User: The target is the thiamine biosynthesis protein ThiS from Termititenax.

Target sequence: MKITLNGQPQEIADGLNIQSLIEQLNLTSQALVVEYNDTILQQEDWPKTVLSENDRLELIKFCGGG

Starting antibody Fv, numbered sequentially along each chain: VH: EVQLVESGGGLVQPGGSLRLSCAASGFDFKRYEIHWVRQAPGKGLEWVASILALVDSPSYADSVKGRFTISADTSKNTAYLQMNSLRAEDTAVYYCARQKLHEISFDGSHPSYGMDYWGQGTLVTVSS VL: DIQMTQSPSSLSASVGDRVTITCRASQSIGNDLAWYQQKPGKAPKLLIYSASSLQSGVPSRFSGSRSGTDFTLTISSLQPEDFATYYCQQDYSVPLTFGQGTKVEIK

Predicted starting complex, target first:
Amino acid sequence: MKITLNGQPQEIADGLNIQSLIEQLNLTSQALVVEYNDTILQQEDWPKTVLSENDRLELIKFCGGG
Amino acid sequence: EVQLVESGGGLVQPGGSLRLSCAASGFDFKRYEIHWVRQAPGKGLEWVASILALVDSPSYADSVKGRFTISADTSKNTAYLQMNSLRAEDTAVYYCARQKLHEISFDGSHPSYGMDYWGQGTLVTVSS
Amino acid sequence: DIQMTQSPSSLSASVGDRVTITCRASQSIGNDLAWYQQKPGKAPKLLIYSASSLQSGVPSRFSGSRSGTDFTLTISSLQPEDFATYYCQQDYSVPLTFGQGTKVEIK
């Protein structure tokens, strides 16, 4: 299925959630902001959020966190 | 025009408190990491604290944990550093600086951007 | 914590000289290293980000490179305005850390 990641179209596997996508990208150790369809997601919601066709996703890294 | 202006420095006794402000303009304040970096007289640069206002995520150097609190007010485009239980070794010029956030590519790549704009600094002197 | 060891702590050079400053990270940081220039009484100025990328408005005589955990700032032909103190800084992880600085002085 197709989504938009940081303004760019991407093909992804059906049935991925946001946590699984982050793991696929090797980002589990990074300080991240996840903006899903213009809503900032808390980390507890990442595994509960299944991606759908034409979803808009912003993955943003920063130095801090914790 | 990007600007960061620090204020609130001054002379304070050990054990005292002071609040620094970093007024930002010319950019989307909540989407930049704001850092406080200090420089003791004649010494090098030391990172103190950072915040990303977008998610209210502060972080601190060990030397200031429990004594300093960084915060942001997005309605005023201003970051603050509340400094409590001040010690002589906290004497320094305090700078605020911004750092661009990095959008992650599908391959996971994310370049680091450094601190591209700095304020002029504000002097904090902790002396008996 | 990641320590940044910068060398030399000072150097003297003439206008036109090629100047090399090194910085070593205590662990792998990838390319997450910045170089700053600071003149007395002024805030630091970003020169290089991501180990080798030149910041906008910085003259092309400045360059950065990486070999493993060793990082180098090079000034190909020193100019009068380049007499300053230079700092490396890792932004891989908190706590963010700076090298101790290198003062470049007129010979």
């Amino acid at each position: 299925m197709k989504i938009t990641l940081n303004g760019q179209p991407q093909e992804i596997a059906d049935g991925l959630n946001i946590q699984s996508l982050i793991e696929q990208l090797n980002l589990t150790s990074q300080a991240l902001v996840v903006e899903y369809n213009d809503t900032i997601l808390q980390q507890e919601d990442w595994p509960k959020t299944v991606l759908s066709e034409n979803d808009r996703l912003e993955l943003i890294k920063f130095c801090g966190g914790g | 025009e990007v600007q960061l202006v620090e204020s609130g420095g001054g002379l304070v006794q050990p054990g005292g408190s002071l609040r620094l402000s970093c007024a930002a303009s010319g950019f989307d304040f909540k989407r930049y990491e704001i850092h406080w970096v200090r420089q003791a007289p004649g010494k090098g640069l030391e990172w103190v604290a950072s915040i990303l206002a977008l998610v209210d995520s502060p972080s601190y150097a060990d030397s200031v944990k429990g004594r300093f609190t960084i915060s942001a007010d997005t309605s005023k485009n201003t970051a603050y550093l509340q400094m409590n239980s001040l010690r002589a070794e906290d004497t320094a010029v305090y700078y605020c600086a911004r750092q661009k956030l990095h959008e992650i590519s599908f391959d996971g790549s994310h370049p680091s951007y450094g601190m591209d704009y700095w304020g002029q600094g504000t002097l904090v002197t902790v002396s008996s | 914590d990641i320590q940044m060891t910068q060398s030399p702590s000072s150097l003297s050079a003439s206008v036109g000289d090629r100047v090399t400053i090194t910085c070593r990270a205590s662990q792998s940081i990838g390319n997450d290293l910045a170089w700053y220039q600071q003149k007395p009484g002024k805030a630091p100025k970003l020169l290089i980000y991501s180990a080798s990328s030149l910041q906008s408005g910085v003259p092309s005589r400045f360059s950065g490179s990486r070999s493993g955990t060793d990082f180098t700032l090079t000034i190909s032909s020193l100019q009068p305005e380049d007499f300053a103190t230079y700092y490396c800084q890792q932004d891989y992880s908190v706590p963010l850390t700076f090298g101790q600085g290198t003062k470049v002085e007129i010979k």

Advisor: All structures and binding outcomes here are computational predictions, and none has been measured.

User: Does heavy-chain R31N with L52F damage the interface?

Advisor: Yes, binding likely suffers, so the starting design stays. In CDR-H1, Arg31 forms a salt bridge with the target's Glu35, while Leu52 in CDR-H2 packs against its Phe62. The mutant has no reliable pose, so lost charge and added bulk are only possible explanations.

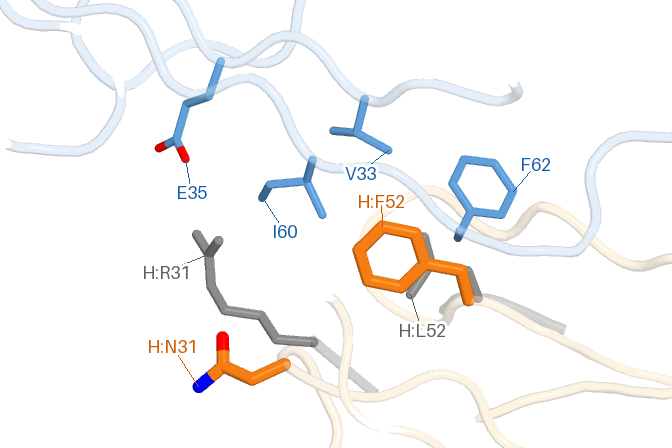
Heavy-chain R31N and L52F near target Glu35 and Phe62, with old side chains gray, new ones orange and target residues blue. The close-ups each come from a single predicted structure, whose polar contacts are dashed; the text goes by what most predictions agree on, which may be fewer bonds.

User: Is heavy-chain E33D with S57D an improvement?

Advisor: No, a predicted regression. Glu33 in CDR-H1 hydrogen-bonds to the backbone of target Cys63 and Gly64; the shorter Asp33 loses the Gly64 bond. In CDR-H2, Asp57 lies against target Phe62 as serine does, putting a charge beside a nonpolar ring. Either change could be costly.

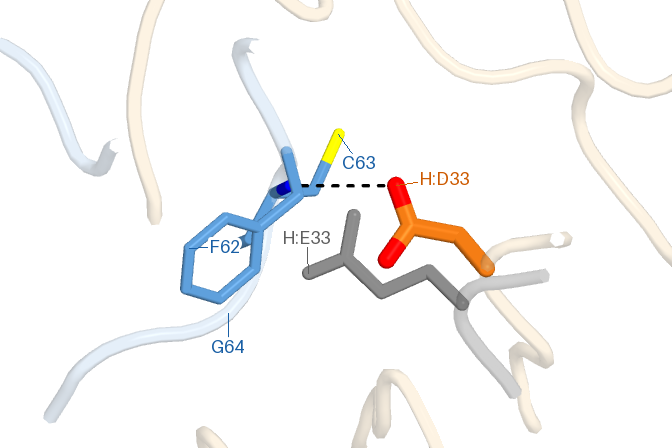
Heavy-chain E33D beside target Phe62, Cys63 and Gly64.

User: Rate heavy-chain R31G with L101R for affinity.

Advisor: Negative, most likely. Gly31 gives up the salt bridge to target Glu35. In CDR-H3, Arg101 keeps leucine's packing on target Ile60 and pairs with its Glu58, but heavy-chain Glu33 loses contacts with target Phe62 and Cys63. The new charge pair apparently cannot cover the losses.

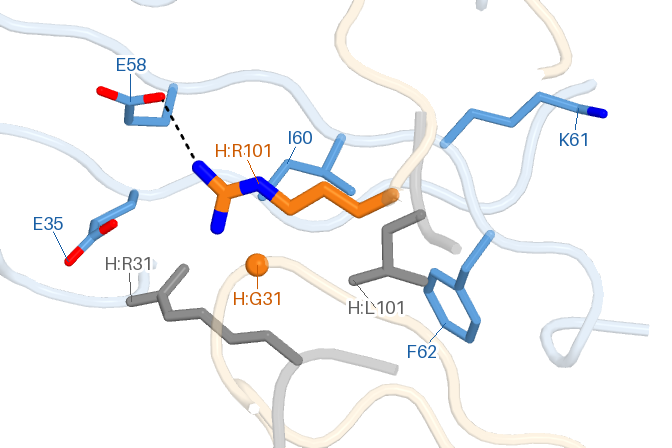
Heavy-chain R31G and L101R near target Glu35, Glu58 and Ile60.

User: Does light-chain V94R harm the interface?

Advisor: No, binding likely holds about level, and the substitution is not kept. Val94 in CDR-L3 packs against target Cys63, whereas arginine hydrogen-bonds to that residue's backbone and engages Gly64 beside it. Heavy-chain Glu33 meanwhile loses its bond to Gly64, so gains and losses may cancel.

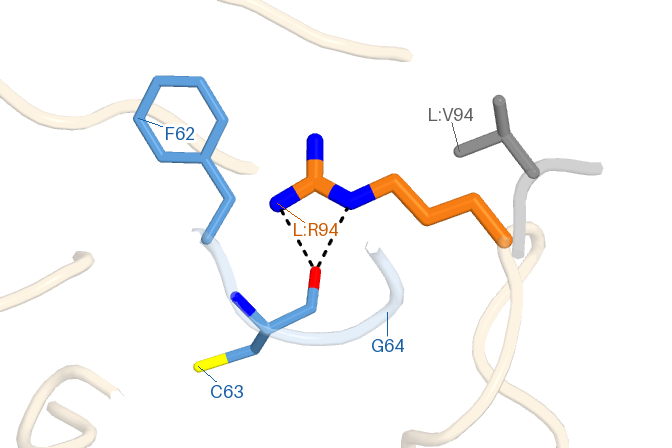
Light-chain V94R beside target Phe62, Cys63 and Gly64.

User: Does heavy-chain S57G with light-chain Y92K improve binding?

Advisor: No, predicted binding is neither better nor worse, so the starting design remains. Glycine loosens Ser57's packing to a graze of target Phe62 and Gly65. Tyr92 in CDR-L3 only brushes target Lys61, and lysine finds no stable partner. Neither original side chain seems essential here.

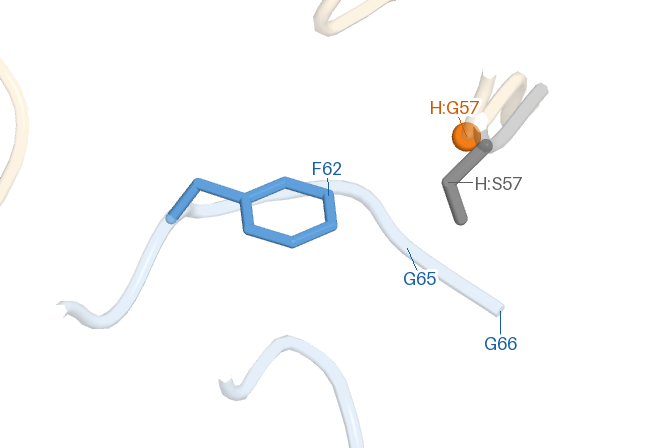
Heavy-chain S57G near target Phe62, Gly65 and Gly66.

User: How would you rate heavy-chain L52F with light-chain Y92D?

Advisor: Probably negative for affinity. Phe52 keeps leucine's contact with target Phe62 and adds its Val33, while Asp92 makes no lasting contact. The contacts don't explain the decline. Both mutants carrying L52F fare worse, which casts suspicion on the larger ring without isolating it.

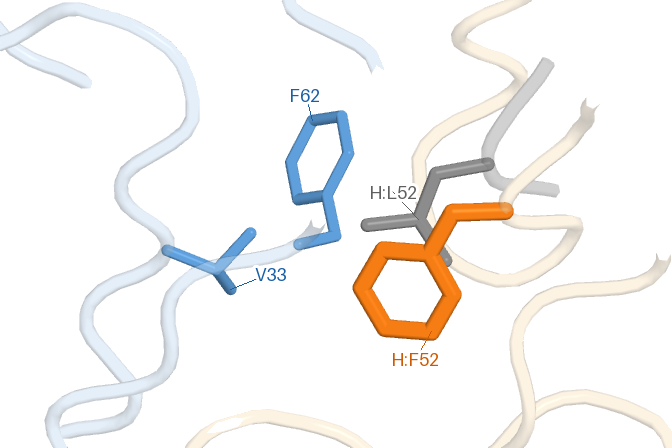
Heavy-chain L52F beside target Val33 and Phe62.

User: Does heavy-chain V55I with H102W damage the interface?

Advisor: No, it likely benefits binding, and this becomes the best design so far. Ile55 in CDR-H2 covers target Val33 and Phe62, as valine does. In CDR-H3, Trp102 preserves histidine's backbone hydrogen bond with target Lys61 and adds packing along Lys61, Phe62 and Cys63. Greater nonpolar coverage may help, though the substitutions' shares cannot be separated.

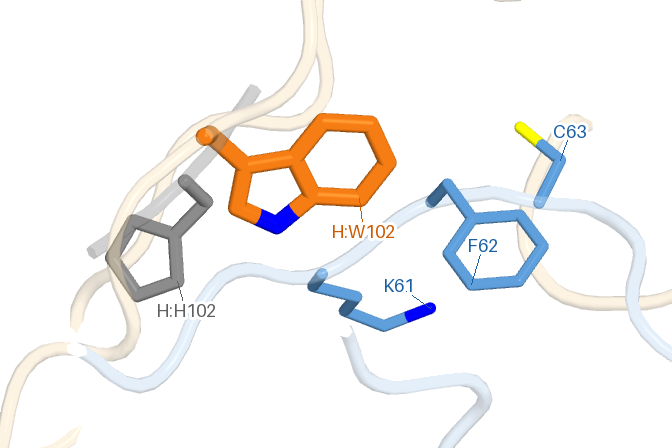
Heavy-chain H102W beside target Lys61, Phe62 and Cys63.

User: Is heavy-chain I55Y with light-chain Y92W an improvement on that?

Advisor: No, a regression is predicted, and both are dropped. Tyr55 spreads beyond isoleucine's patch to target Leu41 and Gln42, and hydrogen-bonds to the target backbone at Val34 and Leu41. Trp92 has no consistent contact. The extra contacts leave the result unexplained, although burying a large, polar-tipped ring could carry a cost.

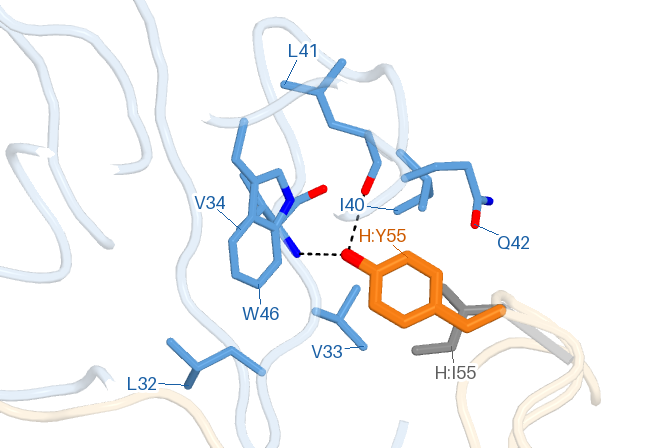
Heavy-chain I55Y near target Val33, Val34, Ile40, Leu41 and Gln42.

User: Rate heavy-chain W102R for affinity.

Advisor: Positive, most likely, and Arg102 is carried forward. It keeps the backbone bond and packing with target Lys61 but gives up tryptophan's contacts with target Phe62 and Cys63. Further along CDR-H3, Phe106 trades target Leu25 for Gln10 and Ile12. The gain belongs to this substitution, perhaps because a flexible side chain lets the loop settle differently.

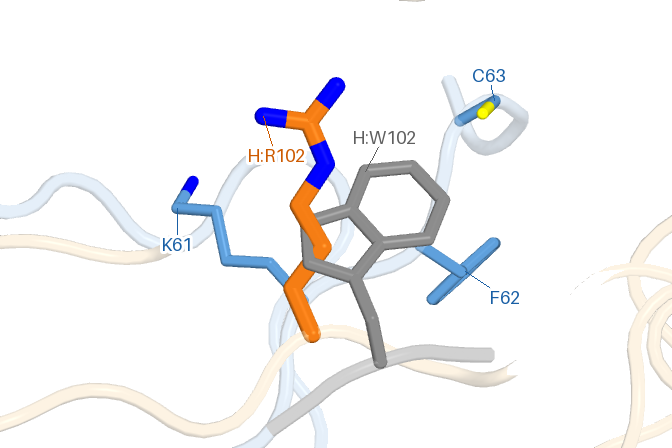
Heavy-chain W102R beside target Lys61, Phe62 and Cys63.

User: Would heavy-chain I55A with S59M hurt the interface?

Advisor: Yes, binding likely weakens, so neither is kept. Ile55 packs against target Val33, Ile40 and Phe62, while alanine only grazes Val33. Also in CDR-H2, Met59 exchanges serine's hydrogen bond to the target's Gly65 backbone for packing on its Phe62 and Cys63. Uncovering the hydrophobic patch is a plausible cost, as is the lost bond.

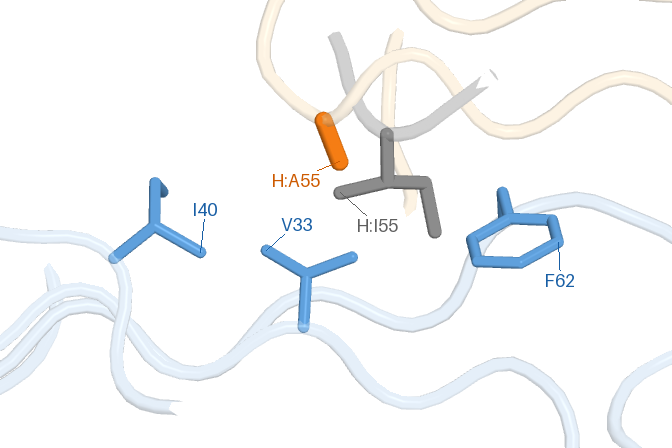
Heavy-chain I55A near target Val33, Ile40 and Phe62.

User: Does heavy-chain E103T with I104Y represent an improvement?

Advisor: No, a large predicted regression, and the best design so far stands. In CDR-H3, Thr103 adds target Leu59 and Ile60 to glutamate's contact with Asn6. Tyr104 retains isoleucine's backbone bonds to target Asn6 and Leu59 and reaches its Leu32. Elsewhere, heavy-chain Ser59 and Leu101 lose contacts. A bulky ring may displace the loop, but the contacts alone hardly explain such a drop.

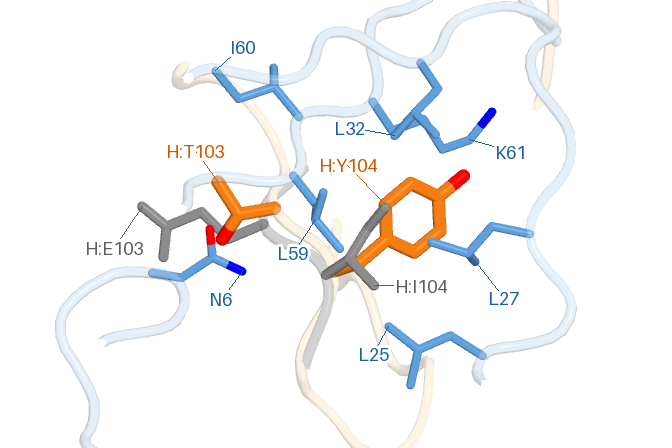
Heavy-chain E103T and I104Y near target Asn6, Leu27, Leu32, Leu59 and Ile60.

User: Is heavy-chain I104V with light-chain V94R positive, negative or null?

Advisor: Most likely positive for affinity, and both join the best design so far. The smaller Val104 lets go of target Lys61 but keeps the backbone bonds and the packing on target Leu27 and Leu59. Arg94 swaps valine's packing for a hydrogen bond to the target's Cys63 backbone, and light-chain Asp91 and Tyr92 gain backbone bonds to target Gly64 and Gly66. V94R alone is predicted neutral in the starting design, which hints at a role for Val104, but the background differs.

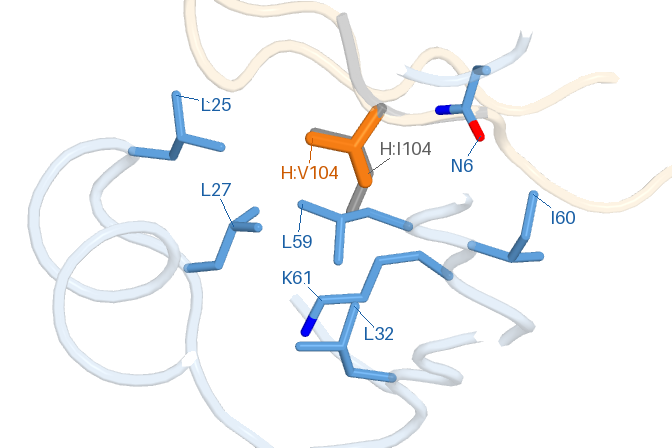
Heavy-chain I104V near target Asn6, Leu27, Leu59 and Lys61.

User: Does heavy-chain F106Y with light-chain D32T damage the interface?

Advisor: No, binding likely benefits, and both are carried forward. Tyr106 keeps phenylalanine's packing on target Leu5, Gln10 and Ile12, adds its Leu25 and hydrogen-bonds to its Gln24. A hydroxyl-tipped ring seems suited to this nonpolar site with a polar edge. In CDR-L1, Thr32 only brushes target Gly66, as aspartate does, though removing the charge could matter. Heavy-chain Arg102 also gains a bond to the Gly66 backbone.

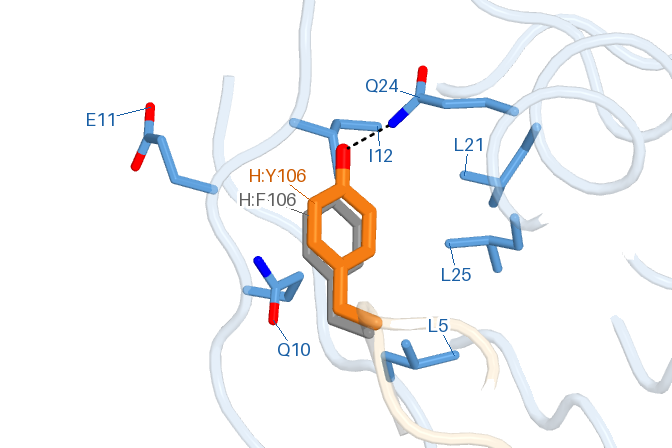
Heavy-chain F106Y near target Leu5, Gln10, Ile12, Gln24 and Leu25.

User: Is heavy-chain E33Y with light-chain D91W an improvement?

Advisor: No, predicted binding is far worse, and both are discarded. Glu33 packs against target Phe62 and Cys63 and bonds to the latter's backbone. Asp91 in CDR-L3 also touches Cys63 and has a backbone bond with target Gly64. No trustworthy pose emerges for the mutant; large rings may simply crowd out the target's tail.

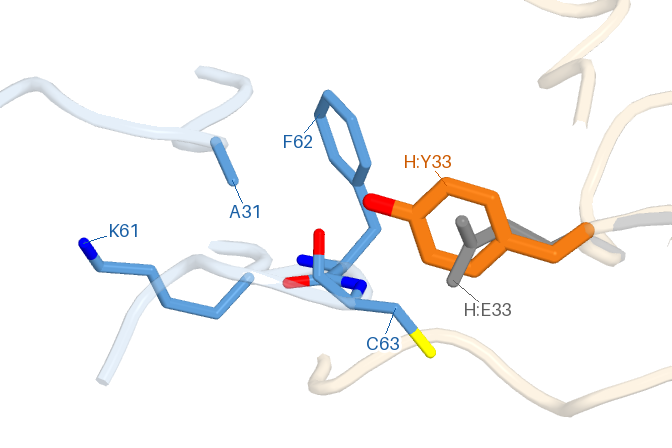
Heavy-chain E33Y, laid onto the earlier design's pose, near target Lys61, Phe62 and Cys63.

User: Rate heavy-chain R102I with S105M.

Advisor: Strongly negative for affinity, most likely, so neither is kept. Ile102 maintains the contacts with target Lys61 but loses arginine's hydrogen bond to the target's Gly66 backbone. Met105, also in CDR-H3, is as peripheral as serine, only skimming target Leu25. Heavy-chain His35 and Val104 lose target Cys63 and Ile60, respectively. The missing bond may contribute, but need not explain the whole drop.

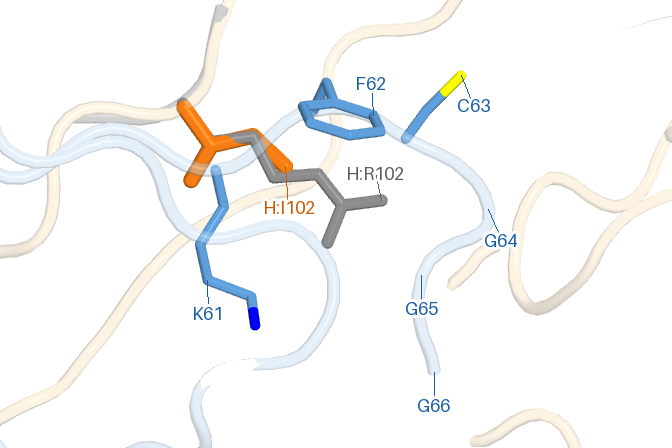
Heavy-chain R102I near target Lys61 through Gly66.

User: Does heavy-chain Y106L with H110D harm the interface?

Advisor: Yes, binding likely suffers badly. Leu106 keeps target Leu5 and Leu25 but loses tyrosine's contacts with Gln10, Ile12 and Gln24. In CDR-H3, Asp110 replaces histidine's packing on target Lys61 and Gly66 with a salt bridge to Lys61. Heavy-chain Arg31 also loses a salt bridge with target Glu58. The new charge pair seems a poor exchange for these losses.

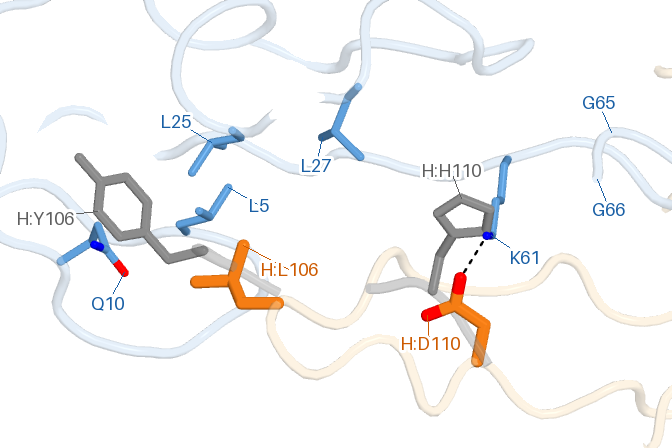
Heavy-chain Y106L and H110D near target Leu5, Gln10, Leu25, Lys61 and Gly66.

User: Which design is best overall?

Advisor: The one carrying heavy-chain V55I, H102R, I104V and F106Y with light-chain D32T and V94R. It is predicted to bind far better than the start, with a confidently modelled interface.

Its sequence: VH: EVQLVESGGGLVQPGGSLRLSCAASGFDFKRYEIHWVRQAPGKGLEWVASILALIDSPSYADSVKGRFTISADTSKNTAYLQMNSLRAEDTAVYYCARQKLREVSYDGSHPSYGMDYWGQGTLVTVSS VL: DIQMTQSPSSLSASVGDRVTITCRASQSIGNTLAWYQQKPGKAPKLLIYSASSLQSGVPSRFSGSRSGTDFTLTISSLQPEDFATYYCQQDYSRPLTFGQGTKVEIK

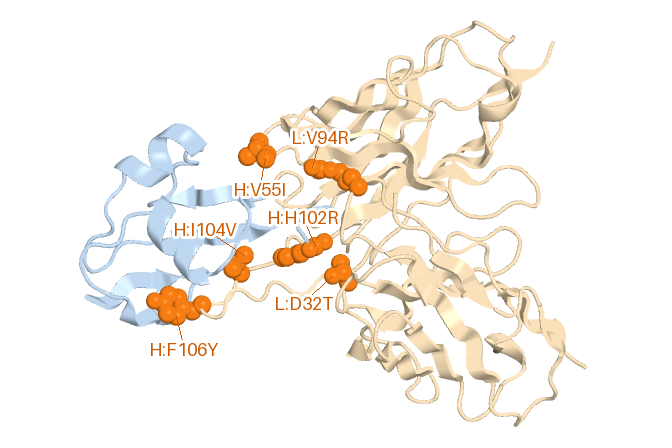
The whole final complex, with the target pale blue, the binder pale orange and side chains that differ from the start as orange spheres.

User: What does this target want from a binder?

Advisor: The predictions favor a CDR-H3 that hydrogen-bonds through its backbone to target Asn6, Leu59 and Lys61. On the heavy chain, they favor long, polar Arg102 reaching the target's tail, compact Val104 against target Leu27 and Leu59, and aromatic Tyr106 spanning target Leu5, Ile12 and Gln24.

The target's Val33, Ile40 and Phe62 patch suits medium aliphatic side chains, supplied by heavy-chain Leu52, Leu54 and Ile55. Its Glu35 and Glu58 pair with heavy-chain Arg31. Heavy-chain Glu33 and light-chain Asp91 and Tyr92 hold its tail from Cys63 to Gly66, with the light-chain hydrogen bonds coming from the backbone.

The predictions disfavor mutants that put rings at heavy-chain 33, 52, 55 or 104 or light-chain 91, shrink heavy-chain 33, 55 or 106, or remove Arg31 or the final Arg102. Those warnings come from paired substitutions, so individual blame is uncertain. Extra contacts or a new salt bridge do not by themselves improve predicted binding.